Q: The target is an ArsR family transcriptional regulator from a Burkholderiaceae bacterium.

Target sequence: MKLQCKHIPTRPILEFIGSFNGEWCFTFHNHERSVFNVIGDIPWNLALAKMRSLIRRGLVSGCGCGCRGDFVLTEKGKAYLNEAQ

Starting antibody Fv: VH: EVQLQESGPSLVKPSQTLSLTCSVTGDSISLYYWSWIRKFPGNKLEYMGYINFLGLTYYHPSLKSRISITRDTSKNQYYLQLNSVTTEDTATYYCASRTKFVWGAGTTVTVSS VL: DIVLTQSPATLSVTPGDSVSLSCRASQSGGTSLHWYQQKSHESPRLLIKYASRSASGIPSRFSGSGSGTDFTLSINSVETEDFGMYFCQQRNGGEYTFGGGTKLEIK

Backbone model:
Amino acid sequence: MKLQCKHIPTRPILEFIGSFNGEWCFTFHNHERSVFNVIGDIPWNLALAKMRSLIRRGLVSGCGCGCRGDFVLTEKGKAYLNEAQ
Amino acid sequence: EVQLQESGPSLVKPSQTLSLTCSVTGDSISLYYWSWIRKFPGNKLEYMGYINFLGLTYYHPSLKSRISITRDTSKNQYYLQLNSVTTEDTATYYCASRTKFVWGAGTTVTVSS
Amino acid sequence: DIVLTQSPATLSVTPGDSVSLSCRASQSGGTSLHWYQQKSHESPRLLIKYASRSASGIPSRFSGSGSGTDFTLSINSVETEDFGMYFCQQRNGGEYTFGGGTKLEIK
């Protein structure tokens, strides 16, 4: 199976970012607030594509450039986490 | 909260395959990273490997020729197989959520004739 | 291969003493270093994640510090329930490694 952005689950990423209460999360390696703590060990371009998708969907605010990220949840992202699964 | 429970045989003969099951509740194994770890007599821990939300696996290099980690998302279980065991594989085996830092209670497996 | 060296191998202390446990990594993993406690007949319990962030429900007498290759777990005023094994664990890229452990025992 060819790995695609849609195969990466959204909820773990939003839970991770939300756990820091508005502090920025990042794409750079080996930081406690790096999203790679929850979606690492997959191709870099795929992980970045997922973050861009979350930004485009309005769930996460930040930069999809690949250097820093500066991710936080939007109000829509917080609402996503409050939905029953 | 996430909970993990190991199950399987407590005694395995040399040269056979050790097979263990981890049953997970409180989280879906289709999310996050799910590990196997063992503790040898003498309190040495070895990280054996993981399976993640994509079904991708990582295996410790010393075990790579003998280990297999698989999952069944419909049962919310993941599995360890360790082939061609010797007495040096005698250990307590743990499954663990890598992402949530939660461990199962462990199951002791003795390899002997 | 990444090696985590924990020292000392054994600490003998009296309740009320303050102690520090060392973990040294052969390669830097930033702050991807975690500390576990394991008492007899129990599974490991997370104490500190990401070098210095306390896990939920862990007493404030436990604290962690360090980055890169040198890490310390501190226990202020050891209590009788603290005796047992302490392990550090590092993630560096795809590699996951445990230290050899430090046994904290009553003097």

A: Every structure and outcome here is computed rather than measured.

Q: L:Arg91 forms a salt bridge with target Asp41, and L:Tyr96 hydrogen-bonds to it, numbering each chain sequentially (H: heavy, L: light, target unprefixed). Does L:p.Arg91Thr + L:p.Tyr96Ala improve binding?

A: No, it makes predicted binding worse, so the starting Fv remains the working design. The variant cannot be placed reliably on the target. Removing two partners of the Asp41 carboxylate is the likely cause, though their shares cannot be separated.

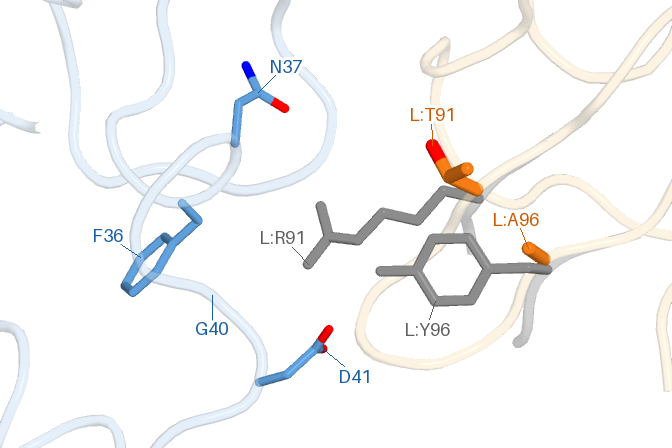
L:p.Arg91Thr + L:p.Tyr96Ala is overlaid on the earlier pose near Phe36 and Asp41, with old side chains gray, new ones orange and target residues blue. Only one of the repeated predictions is pictured each time, with dashes for its possible hydrogen bonds; the text goes by what most predictions agree on, which may be fewer bonds.

Q: H:Leu54, in CDR-H2, rests against Leu3, His7 and Ile42. Does H:p.Leu54Phe impair binding?

A: No, it improves predicted binding and joins the working design. The ring keeps Leu3 and His7 and reaches Met1 and Lys2. Covering more of the target's N-terminus apparently outweighs losing Ile42 and the neighbouring contact between H:Phe53 and Ile39.

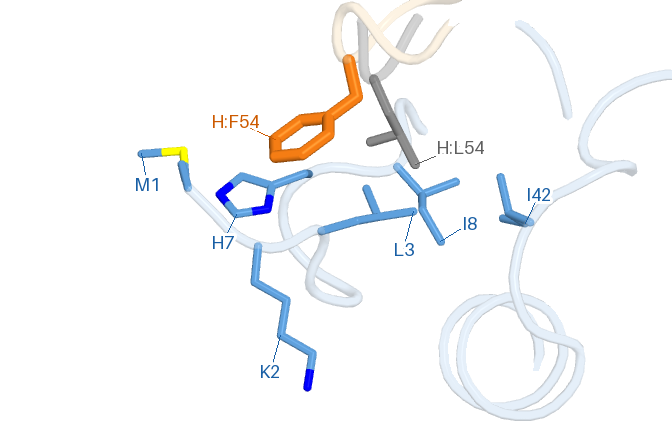
H:p.Leu54Phe is shown with Met1, Lys2, Leu3, His7 and Ile42.

Q: H:Phe54 now covers Met1, Lys2, Leu3 and His7. H:p.Phe54Val: good idea or bad idea for binding?

A: Bad idea; modelled binding drops. Valine retains Leu3 and His7 but seems too short to reach the first two residues.

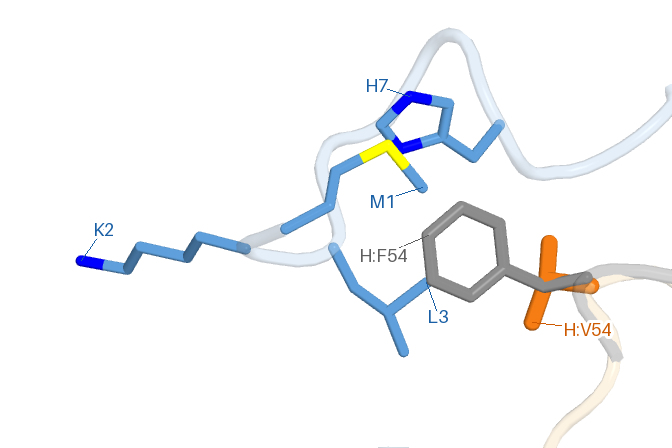
H:p.Phe54Val is shown with Met1, Lys2, Leu3 and His7.

Q: H:Leu31 in CDR-H1 lies against Pro9 and Pro12, and L:Tyr50 in CDR-L2 against Glu32 and Asn37. What does H:p.Leu31Ile + L:p.Tyr50Asn do to affinity?

A: It reduces predicted affinity. Isoleucine keeps only Pro9, and asparagine only Glu32. Thinner packing at either site could be responsible.

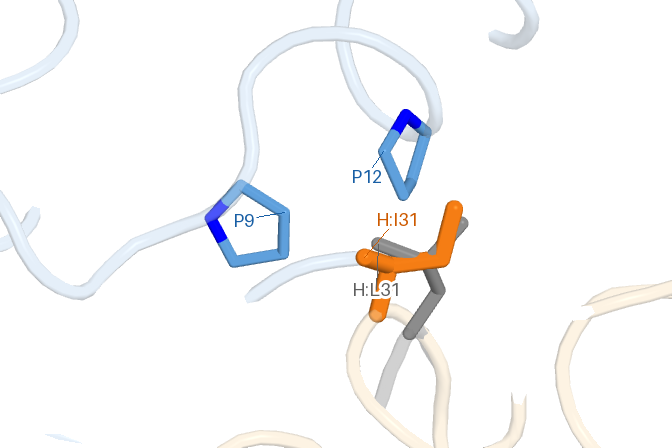
H:p.Leu31Ile is shown beside Pro9 and Pro12.

Q: H:Tyr33 hydrogen-bonds to the Gly40 backbone, and H:Arg98 in CDR-H3 forms a salt bridge with Asp41. Does H:p.Tyr33His + H:p.Arg98Ala reduce affinity?

A: Yes, computed affinity seems to decrease. Histidine meets Gly40 without the hydrogen bond, and alanine makes no lasting contact. H:Phe53 gains Leu3, while H:Tyr50 stops packing against Asp41. The two lost polar interactions probably account for the drop.

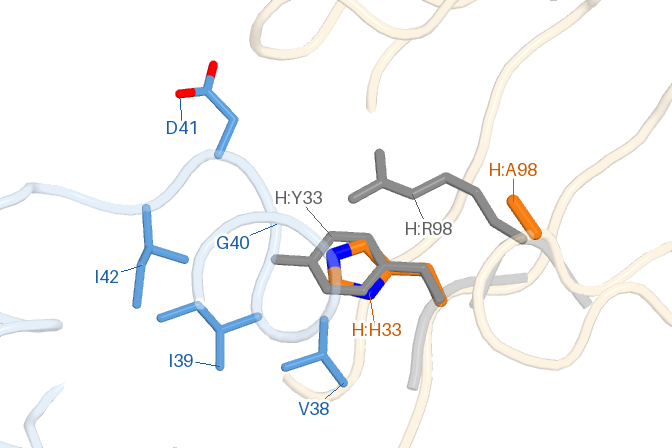
H:p.Tyr33His + H:p.Arg98Ala is shown along Val38 to Ile42.

Q: L:Gly29, in CDR-L1, only grazes Asn30. Is L:p.Gly29Gln predicted to be an improvement on the working design?

A: No, roughly equal, so glycine stays. Glutamine also just brushes Asn30, suggesting that this position is too peripheral for its amide to help.

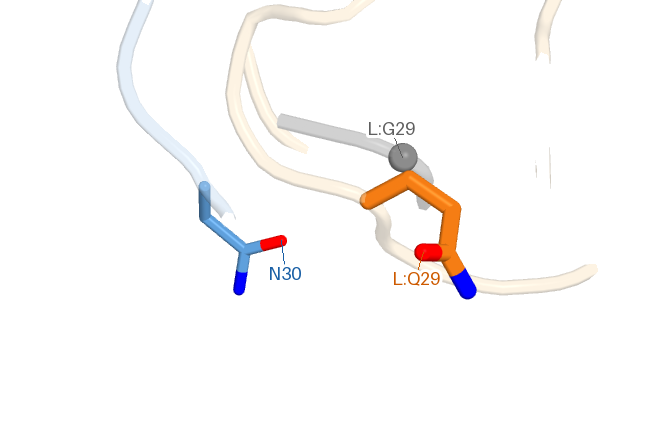
L:p.Gly29Gln is shown near Asn30.

Q: H:Phe53, in CDR-H2, sits against Ile8 and Pro9. Does H:p.Phe53Val improve binding?

A: No, it makes predicted binding far worse. No trustworthy pose emerges, so the new contacts are unknown. This nonpolar patch probably needs a broad ring that a small branched side chain cannot replace.

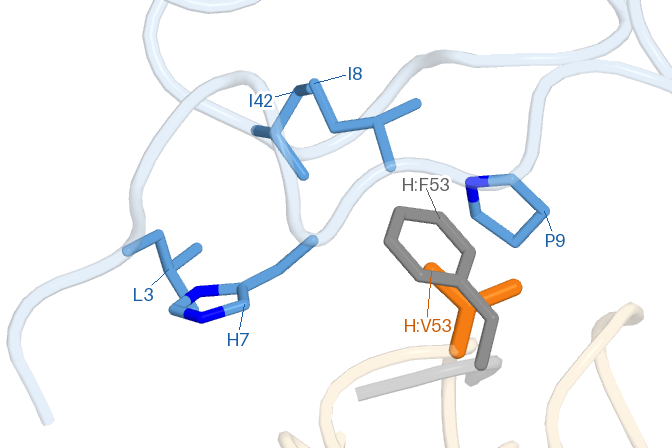
H:p.Phe53Val is shown with Ile8, Pro9 and Ile42.

Q: H:Tyr33 has its hydrogen bond to the Gly40 backbone. Does H:p.Tyr33Phe impair binding?

A: Yes, modelled binding is impaired. Phenylalanine merely skims Val38, Gly40 and Asp41. Since the mutation removes only the hydroxyl, that group's bond to the backbone likely matters.

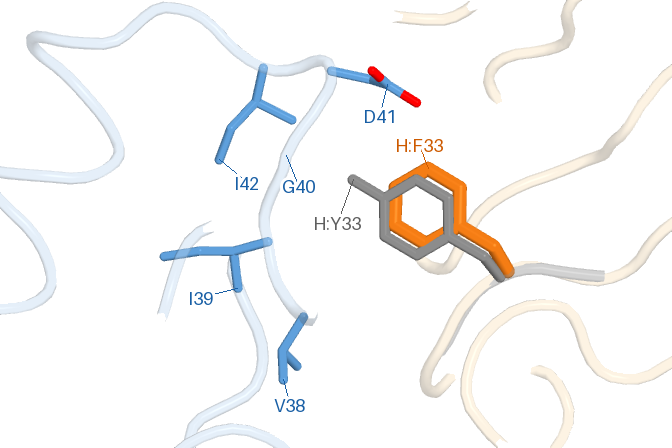
H:p.Tyr33Phe is shown with Val38, Gly40 and Asp41.

Q: H:Leu31 leans on Pro9 and Pro12. Is H:p.Leu31Val a good idea or a bad one?

A: A bad one; predicted binding drops. Valine still touches both prolines, so the contacts do not explain the loss.

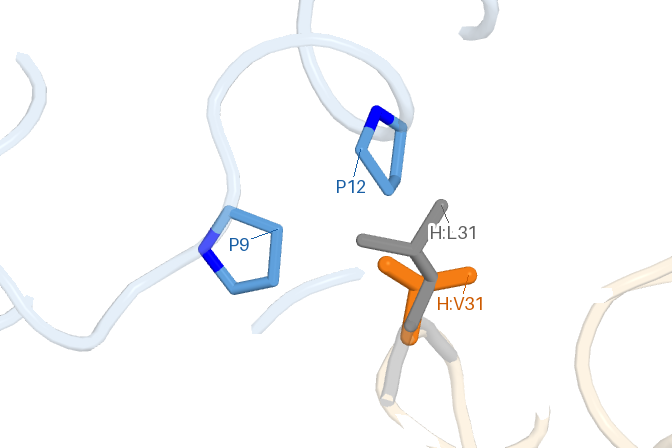
H:p.Leu31Val is shown beside Pro9 and Pro12.

Q: H:Phe53 contacts Ile8 and Pro9, while L:Arg91 pairs with Asp41 and, in the working design, hydrogen-bonds to the Phe36 backbone. What does H:p.Phe53Tyr + L:p.Arg91Tyr do to affinity?

A: It leaves predicted affinity about the same, and neither mutation is kept. H:Tyr53 preserves the packing and adds a hydrogen bond to the Ile39 backbone. L:Tyr91 packs against Asp41 and hydrogen-bonds to it. Nearby, H:Tyr33 shifts its backbone bond from Gly40 to Ile39, and H:Tyr32 gains Val38. These gains may offset the lost salt bridge.

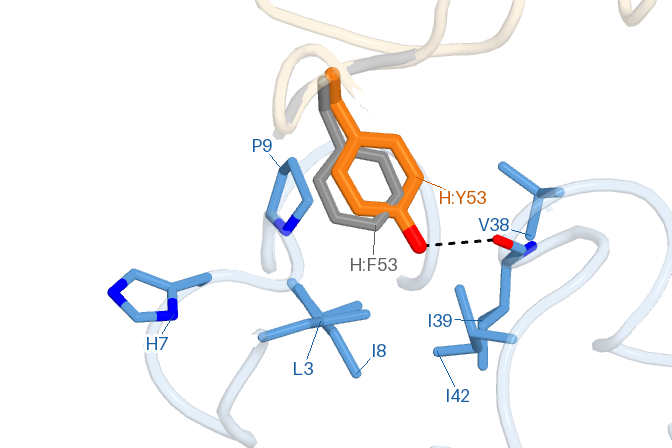
H:p.Phe53Tyr is shown with Ile8, Pro9 and Ile39.

Q: H:Phe54 spans Met1, Lys2, Leu3 and His7, and H:Arg98 pairs with Asp41. Does H:p.Phe54Leu + H:p.Arg98Gln reduce affinity?

A: Yes, computed affinity seems to fall sharply. Leucine holds only Leu3 and His7, and glutamine finds no stable partner. L:Arg91 also loses its salt bridge, although H:Tyr33 picks up bonds to Asp41. Reduced packing and lost charge pairing probably add up.

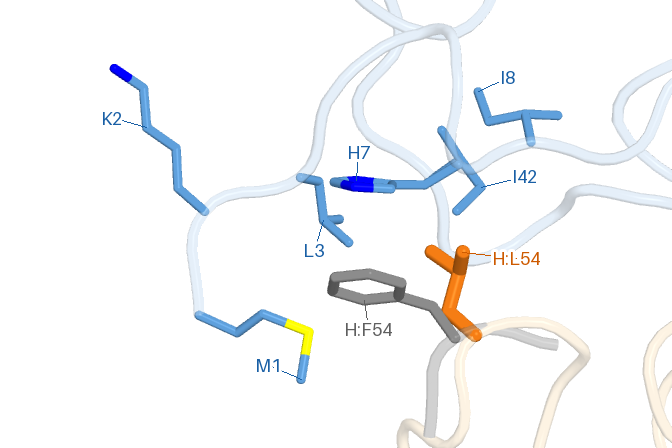
H:p.Phe54Leu is shown with Met1, Lys2, Leu3 and His7.

Q: H:Arg98 bridges to Asp41. Is H:p.Arg98Thr alone predicted to improve on the working design?

A: No, it is a step backward. Threonine has no persistent contact, and both the L:Arg91 salt bridge and the H:Tyr33 bond to Gly40 disappear. A new bridge from L:Arg53 to Glu23 does not compensate. H:Arg98 appears to support the wider network around Asp41.

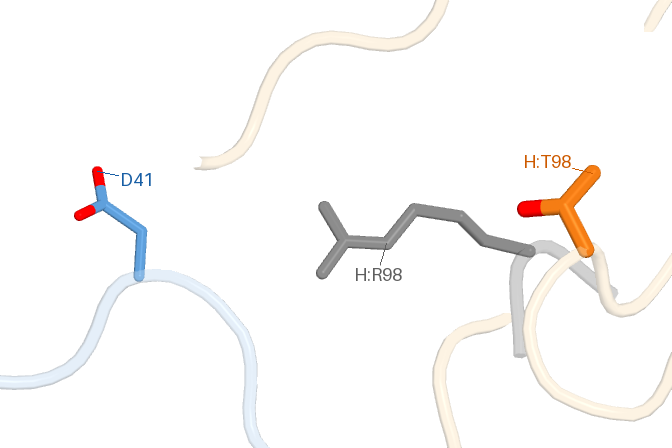
H:p.Arg98Thr is shown near Asp41.

Q: L:Arg91, in CDR-L3, engages Asp41 and the Phe36 backbone. Does L:p.Arg91Asn improve binding?

A: No, it makes predicted binding worse. Asparagine holds neither partner, although H:Thr99 gains contact with Val38. The new side chain is probably too short to reach the carboxylate.

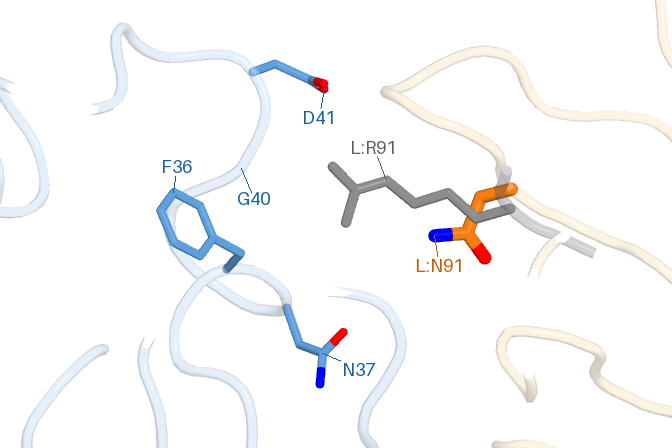
L:p.Arg91Asn is shown with Phe36 and Asp41.

Q: H:Phe54 covers Met1 to Leu3 and His7, while L:Tyr50 meets Glu32 and Asn37. Does H:p.Phe54His + L:p.Tyr50Pro impair binding?

A: Yes, binding is predicted to suffer. Histidine keeps only Leu3 and His7, and proline scarcely reaches Glu32. The H:Arg98 salt bridge goes too, as does L:Arg53 packing on Glu32. Either smaller side chain could cost contact, and proline may also distort its loop.

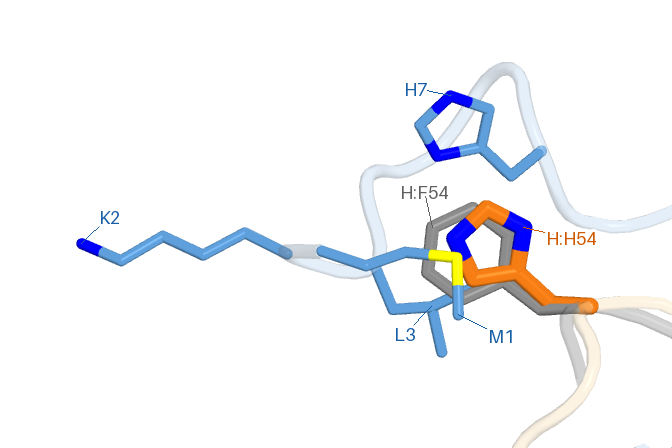
H:p.Phe54His is shown with Met1, Lys2, Leu3 and His7.

Q: H:Arg98 pairs with Asp41, and L:Tyr50 rests on Glu32 and Asn37. H:p.Arg98Gln + L:p.Tyr50Met: good idea or bad?

A: Bad; modelled binding drops. Methionine keeps both contacts, but glutamine lets go of Asp41, and the L:Arg91 bridge is lost as well. Despite a new bridge from H:Lys100 to Glu15, the weakened Asp41 network is the likeliest cause.

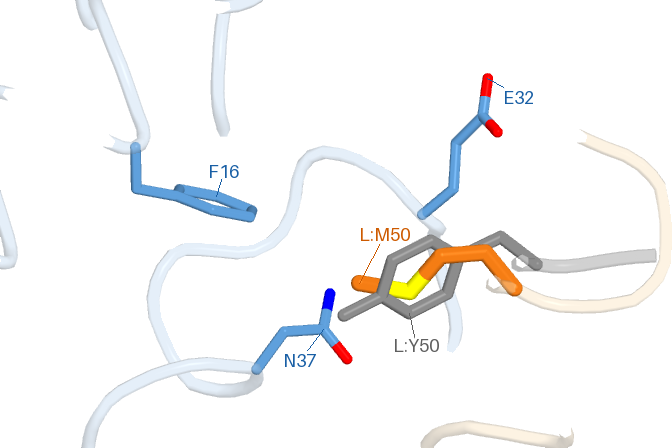
L:p.Tyr50Met is shown with Phe16, Glu32 and Asn37.

Q: L:Ser32 lightly touches Asn30 and Asn37, and L:Tyr50 lies on Glu32 and Asn37. What does L:p.Ser32Asn + L:p.Tyr50Phe do to affinity?

A: It leaves expected affinity about level, so the working design stands. Both replacements keep the same contacts, suggesting that this tyrosine's hydroxyl is dispensable.

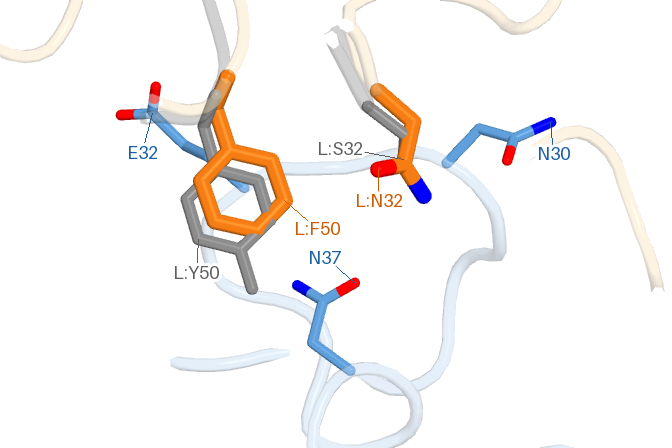
L:p.Ser32Asn + L:p.Tyr50Phe is shown with Asn30, Glu32 and Asn37.

Q: L:Tyr50 contacts Glu32 and Asn37, and L:Arg91 holds Asp41 and the Phe36 backbone. Does L:p.Tyr50Trp + L:p.Arg91Lys reduce affinity?

A: No, predicted affinity seems to increase, and both mutations enter the working design. Tryptophan adds His31 to the existing contacts, while lysine keeps the salt bridge without the Phe36 bond. The larger ring plausibly helps, but no variant isolates either mutation.

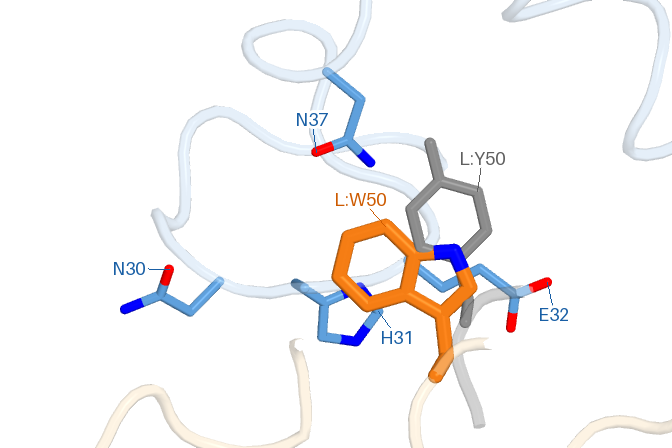
L:p.Tyr50Trp is shown with His31, Glu32 and Asn37.

Q: Which design comes out best overall?

A: The one carrying H:p.Leu54Phe + L:p.Tyr50Trp + L:p.Arg91Lys. It is predicted to bind far better than the start, with a confidently modelled interface.

Final sequence: VH: EVQLQESGPSLVKPSQTLSLTCSVTGDSISLYYWSWIRKFPGNKLEYMGYINFFGLTYYHPSLKSRISITRDTSKNQYYLQLNSVTTEDTATYYCASRTKFVWGAGTTVTVSS VL: DIVLTQSPATLSVTPGDSVSLSCRASQSGGTSLHWYQQKSHESPRLLIKWASRSASGIPSRFSGSGSGTDFTLSINSVETEDFGMYFCQQKNGGEYTFGGGTKLEIK

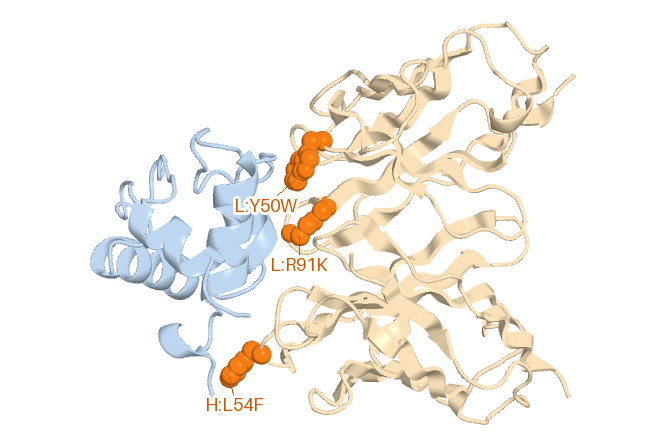
The whole final complex shows the target in pale blue, the binder in pale orange and the mutated side chains as orange spheres.

Q: What does this target want from a binder?

A: The predictions favor surrounding Asp41 with arginine at H:98 and a side chain long enough to bond with it at L:91, supported by H:Tyr50 and L:Tyr96. Lysine or arginine suits L:91, and tyrosine is tolerated in one paired variant. The H:Tyr33 hydroxyl secures the adjacent backbone, while H:Tyr32 bonds to Glu15 and L:Arg53 pairs with Glu32.

They also favor broad rings for packing: an aromatic at H:53 against Ile8 and Pro9, phenylalanine at H:54 over the N-terminus, and an aromatic at L:50, best as tryptophan alongside L:Lys91. Leucine suits H:31 beside the prolines. The changes to avoid are shrinking these packing residues, removing the H:Tyr33 hydroxyl and stripping Asp41 of its partners.